Substitutions in a minibinder against a DPANN response regulator

The starting design was a 63-residue, three-helix minibinder that lay with its second and third helices against a response regulator from the DPANN group.

Target sequence: MDEKGKILVAIVGSHVDTVTEISNYLETHGFKTVWAYLGNEAVPLCQSTHPDLIIMDVVMSGMGGFEVAKILPNQKFLFMTAMDELENKASTFRNSIGLIKKPIDFEELESKIKKHFKIPMKSIA

Starting binder sequence: SFEEEEKELEELAKQARELVKNKKFKEARKLWLEIGRRAQDFPEILDIARIGNADSYKEEEAN

A model of the two together, with the target as the first chain:
């Protein structure tokens, strides 16, 4: 199996089961993943691994997703949150590709990622 | 117990490093992720797993 050239997705979130499930799902579907559980780990994780996208909780203790997105203006973000009302604020970030509501719908997640990277969905035979 | 879980997690981390040494990178990353899931009360082990998983991609590309 050829791991070179695969898209690398970073996942930063405070809920261990959510991070684990996203990582497992994406790895199974052709993506590489790195992960962290604290918001202040997002900047060094991005600097050391250069992910093509970071999926990040907006609401975290310490440094949240919007704060990290301001610090890393060239890093692409997909925000995640349980709070729908944050969608408008997420859309004000030039480096945001959107926001996904928790609990995560993995087909929606995969669709947003593939649309951003212009990867055909499996239904295109 | 707390001490038994810590020792078990440390042993799993050693196994993950051995998998990397043997170029079994996907297996190592699955083990790093499982360690991360279980090590929430052990911040040093959690850091080891996070870094080990990320570094495995660099090691895979170098080998």
């Amino acid at each position: 199996m050829d791991e070179k050239g695969k898209i690398l997705v970073a996942i930063v979130g405070s809920h261990v089961d959510t991070v684990t499930e996203i990582s497992n799902y994406l790895e199974t579907h052709g993506f590489k993943t790195v992960w962290a559980y604290l918001g202040n780990e997002a900047v060094p994780l991005c600097q050391s691994t250069h992910p093509d996208l970071i999926i990040m909780d907006v609401v975290m203790s310490g440094m949240g997703g919007f704060e990290v997105a301001k610090i890393l203006p060239n890093q692409k973000f997909l925000f995640m949150t349980a709070m729908d009302e944050l969608e408008n604020k997420a859309s004000t970030f030039r480096n945001s590709i959107g926001l996904i509501k928790k609990p995560i719908d993995f087909e929606e997640l995969e669709s947003k990622i593939k649309k951003h990277f212009k990867i055909p969905m499996k239904s295109i035979a | 117990s707390f001490e038994e879980e810590e020792k078990e997690l440390e042993e799993l981390a050693k196994q993950a490093r051995e998998l990397v040494k043997n170029k079994k990178f996907k297996e190592a990353r699955k083990l790093w992720l499982e360690i991360g899931r279980r090590a929430q009360d052990f911040p040093e082990i959690l850091d080891i797993a996070r870094i080990g998983n990320a570094d495995s991609y660099k090691e895979e590309e170098a080998n």

In binder helix 2, Leu33 rested against target Thr20, Ser23 and Trp35. Binder helix 3 followed the target strand from Lys32 to Ala36, with Arg50, Asn53 and Tyr57 spaced along it, while binder Leu46 met target Tyr37 in the adjoining loop. Binder Lys26, Arg50 and Glu61 formed salt bridges with target Glu3, Glu41 and Lys32, respectively.

All structures and outcomes here were computed, and none was measured experimentally. Each candidate was made from and compared with the parent sequence, meaning the best design up to that point.

The first candidate carried p.Gln40Leu, in the binder loop after helix 2, where glutamine had touched target Val16. Compared with the parent sequence, it was predicted to have lower affinity and was dropped. Leucine kept that contact and also reached target Tyr37, so added hydrophobic contact was not enough. This loop position may have suited a polar side chain better.

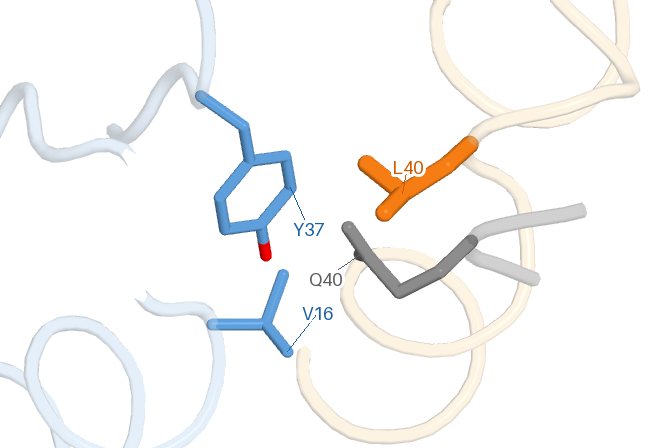
The p.Gln40Leu substitution, with the old side chain in gray, the new one in orange, and target Val16 and Tyr37 in blue. Dashes in these pictures mark polar contacts in a single prediction; the discussion ignores those that don't recur across predictions.

In p.Arg50Lys, lysine replaced the helix 3 arginine that lay against target Trp35 and Ala36 and paired with target Glu41. Following this substitution, the target was expected to be bound far more weakly than by the parent sequence. No reliable binding arrangement emerged. Since the positive charge was conserved, side-chain shape or packing probably mattered more than charge alone.

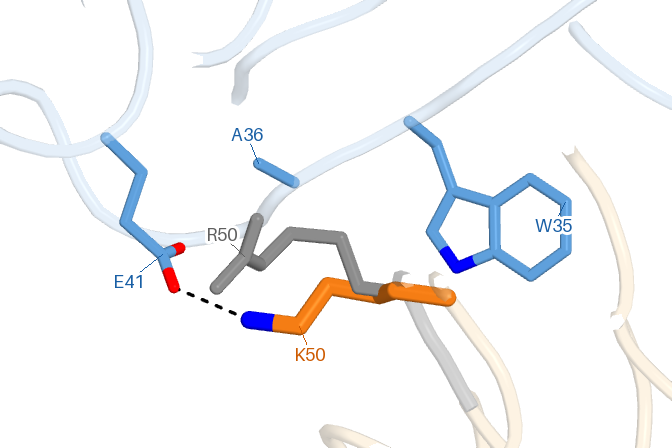
The p.Arg50Lys substitution beside target Trp35, Ala36 and Glu41.

The substitution p.Gln40Phe put an aromatic ring in place of the loop glutamine next to target Val16. For predicted binding, it was very harmful. The binder could not be placed with confidence. Taken with the leucine result, this suggested that the loop tolerated hydrophobic residues poorly, especially a bulky one.

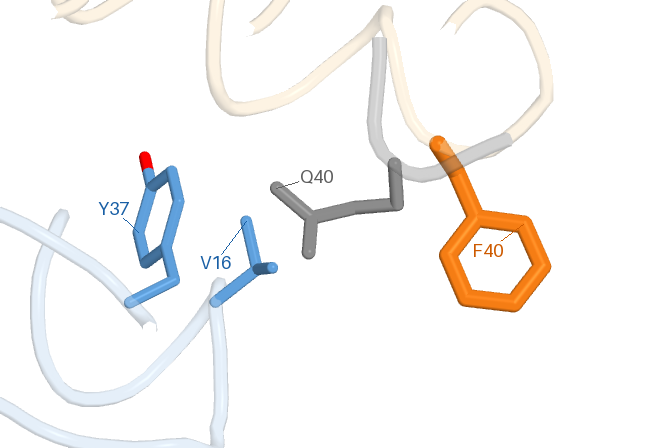
The p.Gln40Phe substitution beside target Val16 and Tyr37.

Near the end of helix 3, p.Glu60Tyr removed a negative charge that sat close to another on target Glu3. It was predicted to reduce affinity relative to the parent sequence. Tyrosine leaned on target Lys32, and the salt bridge from binder Glu61 to that lysine disappeared. Disturbing the neighboring pair may have cost more than relieving the repulsion gained.

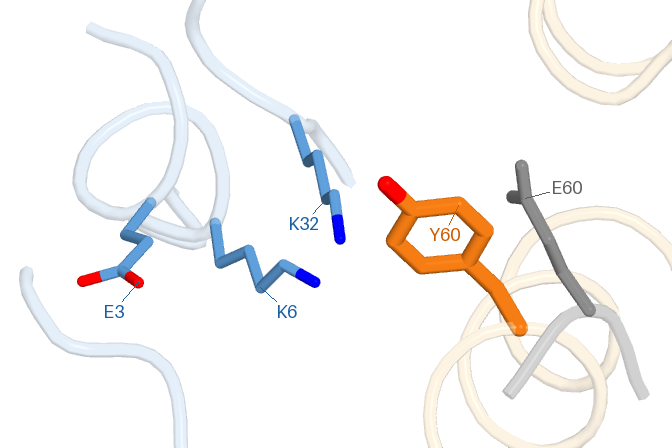
The p.Glu60Tyr substitution with target Glu3, Lys6 and Lys32.

The next candidate, p.Asn53Val, changed a helix 3 residue that hydrogen-bonded to the backbone of target Thr33 and touched target Trp35. After this change, the target was expected to be held much less tightly, and the modelled complex was uncertain. Valine has no side-chain hydrogen-bonding group, so it probably left the edge of the target strand without a partner.

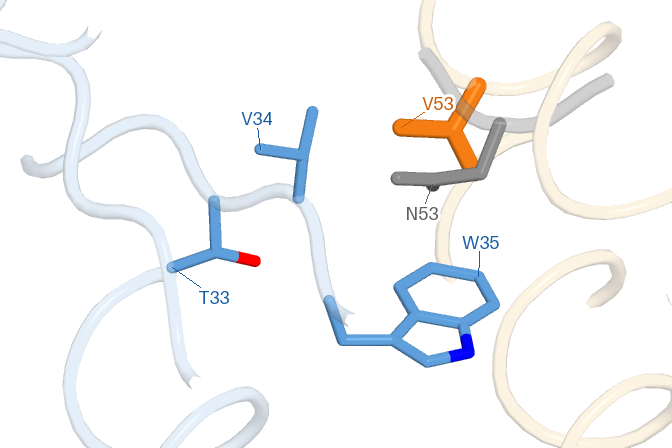
The p.Asn53Val substitution along target Thr33, Val34 and Trp35.

In helix 2, p.Lys26Gln neutralized the lysine that formed a salt bridge with target Glu3. For predicted binding, this was beneficial, and the candidate became the parent sequence. Glutamine made no persistent target contact, but elsewhere binder Asp47 no longer sat near the like charge of target Glu41. A small shift in the binder's seating may have helped, and the original salt bridge appeared dispensable.

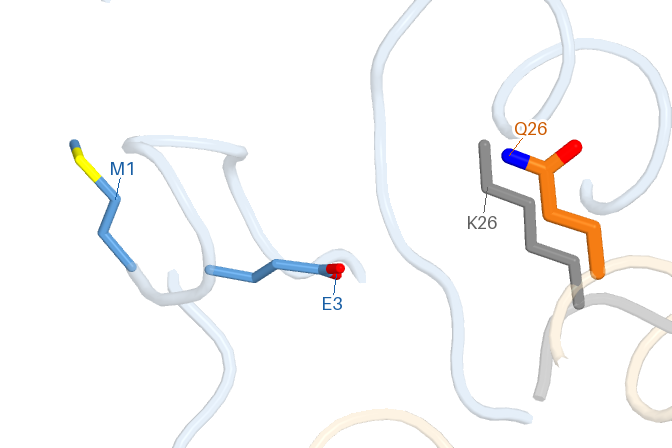
The p.Lys26Gln substitution near target Met1 and Glu3.

The pair p.Gly36Val/p.Arg37Ile altered adjacent helix 2 residues. Glycine had grazed target Trp35 and Tyr37, while arginine lay against target Val16 and Thr20. Compared with the parent sequence, the pair was predicted to reduce affinity greatly. No dependable complex was obtained. Valine may have crowded the target's aromatic rings, and consecutive β-branched residues may have weakened the helix, but neither substitution was examined alone.

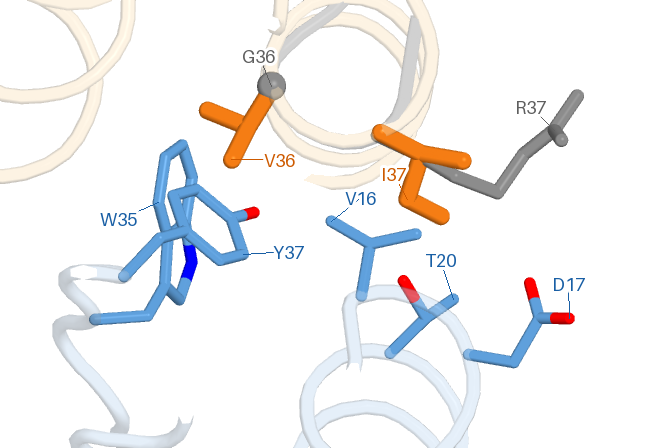
The p.Gly36Val/p.Arg37Ile candidate laid onto the earlier design's pose, with target Val16, Thr20, Trp35 and Tyr37.

With p.Arg50Ile, a branched hydrocarbon replaced the arginine, which in the current parent sequence touched target Trp35 and Leu45 and paired with target Glu41. Following this substitution, the target was expected to be bound more tightly, and it was carried forward alongside p.Lys26Gln. Isoleucine settled against target Trp35 and Tyr37, whose rings plausibly suited a compact nonpolar partner.

Other contacts shifted too and may have contributed. Binder Arg29 now touched target Lys32, and binder Glu60 formed a salt bridge with it. Binder Tyr57 reached target Leu8 but gave up hydrogen bonds to target Glu27 and the Thr33 backbone, while binder Gln40 lost a contact with target Tyr37.

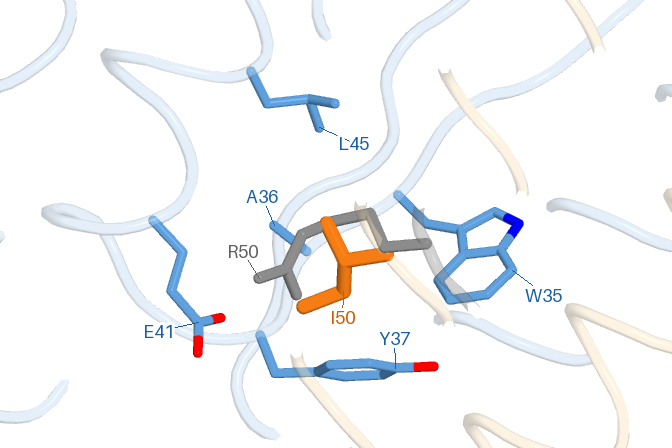
The p.Arg50Ile substitution among target Trp35, Ala36, Tyr37, Glu41 and Leu45.

The candidate p.Arg37Trp/p.Ile50Met replaced both the arginine over target Val16 and Thr20 and the isoleucine against target Trp35 and Tyr37. For modelled binding, the combination was severely detrimental. Tryptophan kept the arginine's partners, whereas methionine touched target Trp35, Ala36 and Glu41 but not Tyr37. Binder Tyr57 traded target Leu8 for its earlier hydrogen bonds, and binder Arg29 lost a salt bridge to target Glu27 and its contact with target Lys32. This partial reversal of the previous rearrangement may have been responsible, although the two substitutions could not be judged separately.

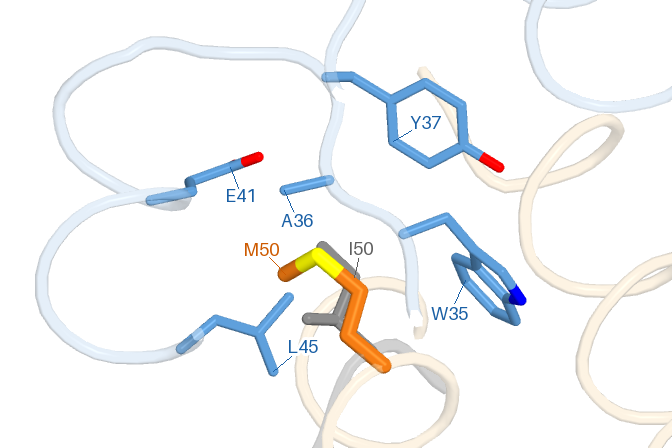
The p.Ile50Met substitution among target Trp35, Ala36, Tyr37, Glu41 and Leu45.

The substitution p.Phe42His changed a binder loop residue with no lasting target contact. It was predicted to leave affinity about the same, and the parent sequence was retained. Histidine likewise stayed clear of the target, which probably explained the tolerance, although binder Arg29 lost its contact with target Lys32.

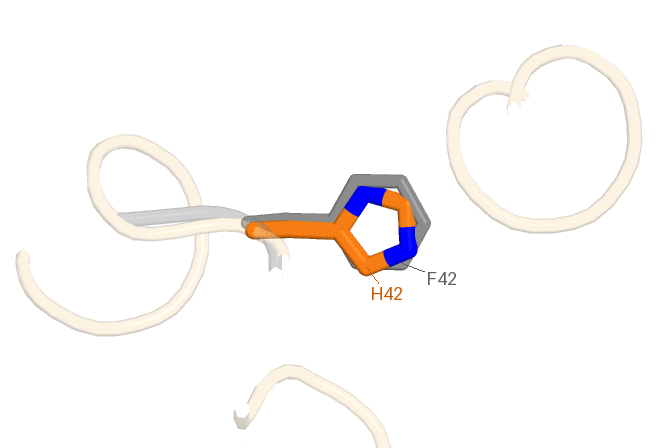
The p.Phe42His substitution, with no target residue close enough to be drawn.

In helix 3, p.Ala49Val enlarged a side chain that rested on target Trp35. After this change, the target was expected to be bound far less well. Valine still touched the ring, but neighboring binder Ile50 no longer did, and binder Arg29 and Glu61 both lost hold of target Lys32. The extra bulk probably wedged the helix away from the surface.

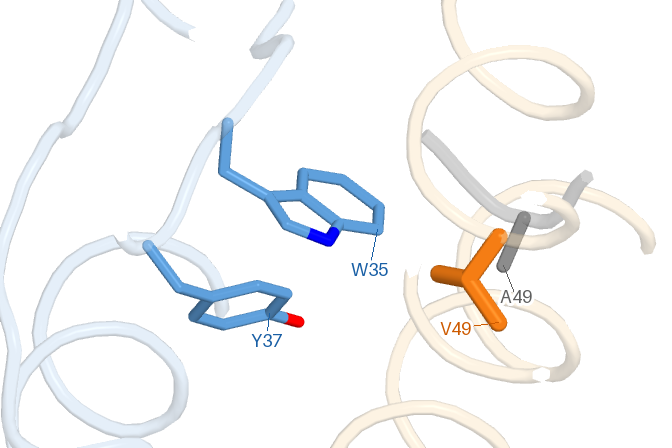
The p.Ala49Val substitution beside target Trp35 and Tyr37.

The pair p.Tyr57Gln/p.Glu61Met removed a ring lying against target Leu8 and Lys32, along with a carboxylate paired with that same lysine. For predicted binding, this was highly damaging. The candidate had no well-defined position on the target. Losing both packing and charge pairing around target Lys32 was a plausible cause, but each substitution's share was unknown.

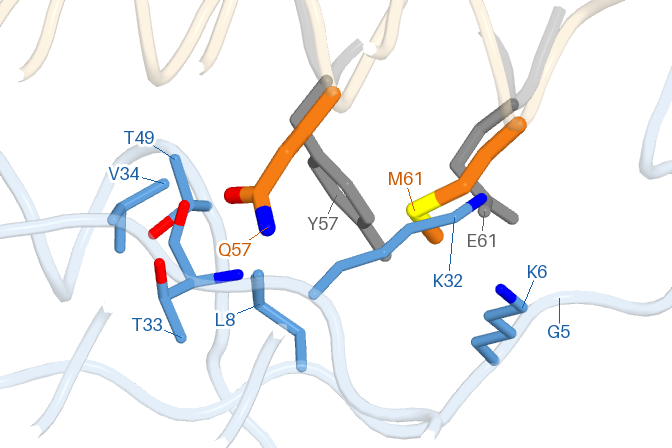
The p.Tyr57Gln/p.Glu61Met candidate laid onto the earlier design's pose, with target Leu8, Lys32, Thr33 and Val34.

Next came p.Leu33Phe/p.Glu60Leu. The original leucine had nestled among target Thr20, Ser23 and Trp35, and the glutamate had lain against target Lys32 in a salt bridge. Relative to the parent sequence, the pair was predicted to lower affinity sharply. New contacts could not be assigned reliably. Phenylalanine may have fitted the site poorly, the lost charge may have mattered, or both.

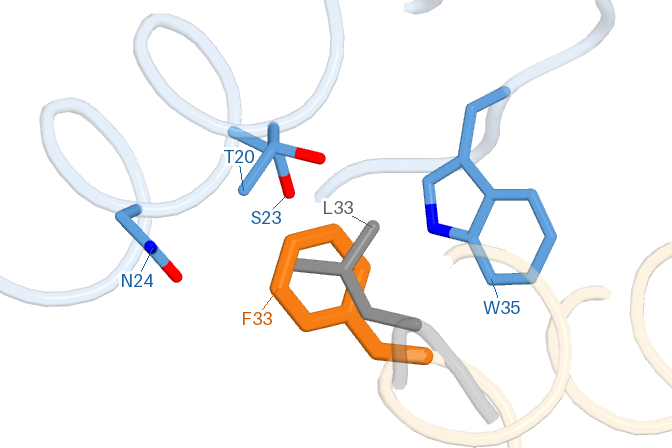
The p.Leu33Phe substitution among target Thr20, Ser23, Asn24 and Trp35.

With p.Tyr57Arg, the tyrosine against target Leu8 and Lys32 was changed on its own. Following this substitution, the target was expected to be bound much more weakly, and no trustworthy arrangement was found. Arginine probably made a poor replacement for the ring's packing surface, and it would also have brought positive charge near target Lys32.

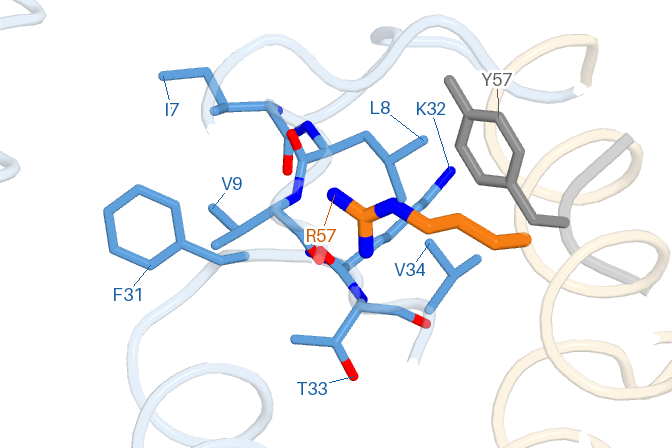
The p.Tyr57Arg candidate laid onto the earlier design's pose, with target Leu8, Lys32, Thr33 and Val34.

The substitution p.Asn53Asp put an acid of similar shape in place of the amide that bonded to the target Thr33 backbone beside target Trp35. For computed binding, it was very harmful, leaving the binder's placement uncertain. Unlike asparagine, neither charged aspartate nor valine can donate a side-chain hydrogen bond. Both results therefore suggested that the target backbone needed a donor here.

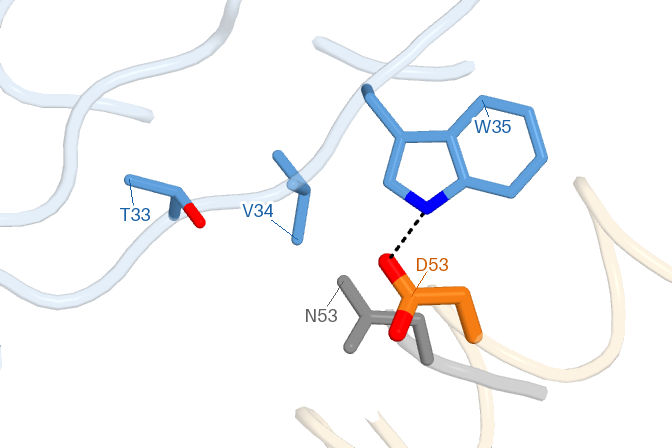
The p.Asn53Asp substitution along target Thr33, Val34 and Trp35.

In p.Leu33Asn, a polar residue replaced the helix 2 leucine among target Thr20, Ser23 and Trp35. Compared with the parent sequence, it was predicted to cause a large drop in affinity. Asparagine hydrogen-bonded to target Ser23 and still touched target Trp35, but lost target Thr20. Binder Tyr57 regained its hydrogen bonds while leaving target Leu8, and binder Arg29 lost target Glu27 and Lys32. The added hydrogen bonds apparently could not make up for leucine's nonpolar fit.

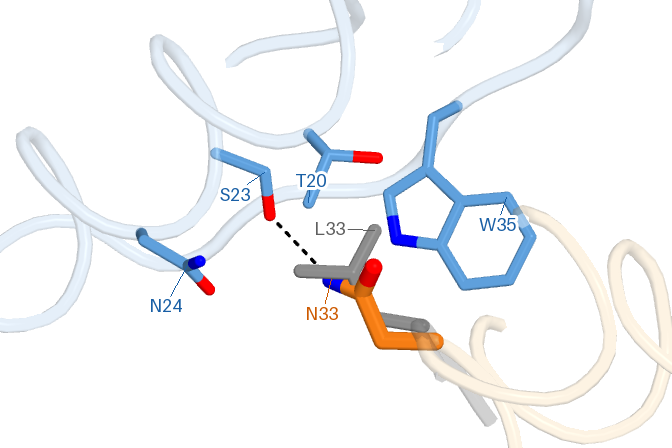
The p.Leu33Asn substitution among target Thr20, Ser23, Asn24 and Trp35.

The candidate p.Ala49Ser added a hydroxyl to the small side chain resting on target Trp35. After this change, the target was expected to be held far less firmly. Serine only brushed the ring. Together with the valine result, this implied that the position needed a side chain both small and nonpolar.

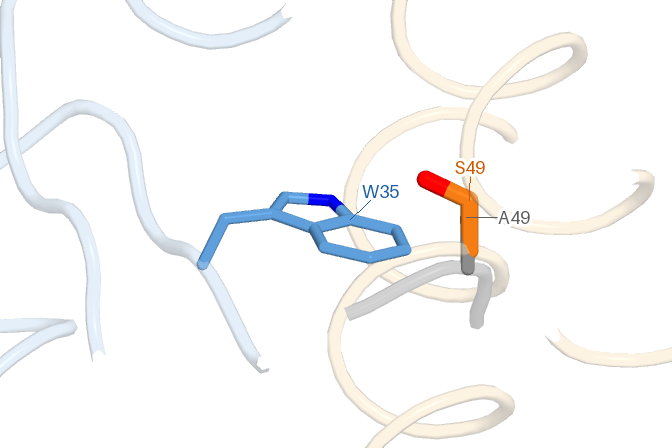
The p.Ala49Ser substitution beside target Trp35.

The pair p.Glu5Arg/p.Glu6Lys reversed two charges in binder helix 1, where neither glutamate had made sustained contact with the target. For predicted binding, it was beneficial, and the candidate became the parent sequence. Neither new residue engaged the target, and binder Arg29 lost its contact with target Lys32, so the contacts did not explain the gain. Reduced repulsion within the acidic helix or a longer-range charge effect was possible, but neither substitution could be credited alone.

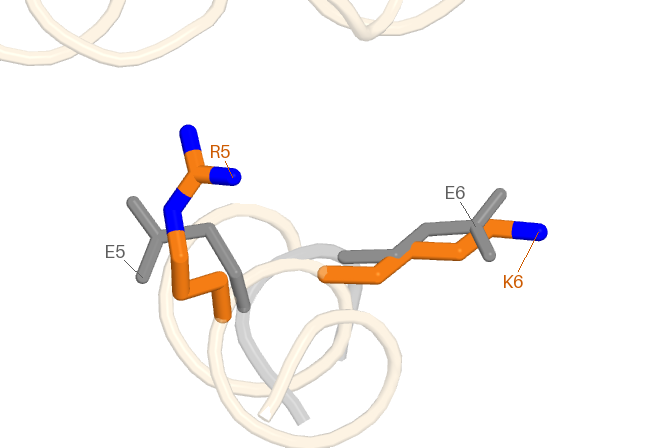
The p.Glu5Arg/p.Glu6Lys substitutions, with no target residue close enough to be drawn.

The best design overall thus carried p.Glu5Arg/p.Glu6Lys/p.Lys26Gln/p.Arg50Ile. It was predicted to bind far better than the starting design, and its interface was modelled with confidence.

Final binder sequence: SFEERKKELEELAKQARELVKNKKFQEARKLWLEIGRRAQDFPEILDIAIIGNADSYKEEEAN

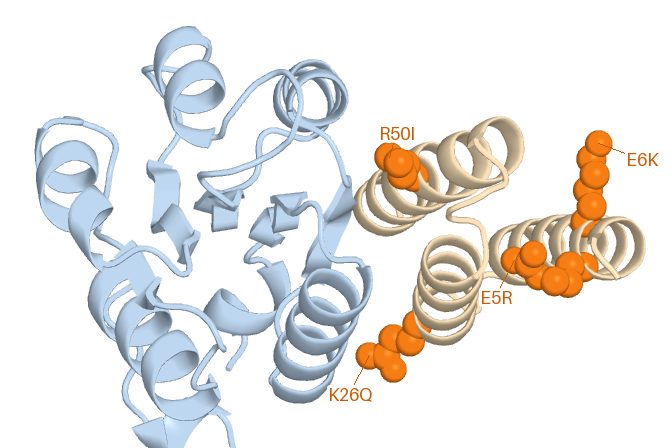
The whole final complex, with the target in pale blue, the binder in pale orange, and side chains that differ from the start as orange spheres.

The predictions favored a binder fitted closely around target Trp35, which was surrounded in the final design by binder Trp32, Leu33, Ala49, Ile50 and Asn53. Among the side chains tried, they preferred a medium-sized aliphatic residue at binder position 33, a small nonpolar one at 49, a compact branched hydrophobe at 50, and an amide at 53 to hydrogen-bond with the target Thr33 backbone. Farther along, they favored keeping aromatic binder Tyr57 and acidic Glu60 and Glu61 near target Lys32, with polar binder Gln40 beside target Val16 at the other end. Away from this core, they preferred neutral glutamine at binder position 26 and a basic pair at 5 and 6.

The predictions argued against added bulk or polarity at binder position 49, a polar residue at 33, lysine at 50, loss of the donor at 53, arginine at 57 and large hydrophobes at 40. Binder Gly36 and Arg37 seemed best retained, although they were changed only in paired substitutions. Overall, the predictions favored a snug nonpolar fit and a satisfied strand edge over simply adding contacts or keeping every salt bridge.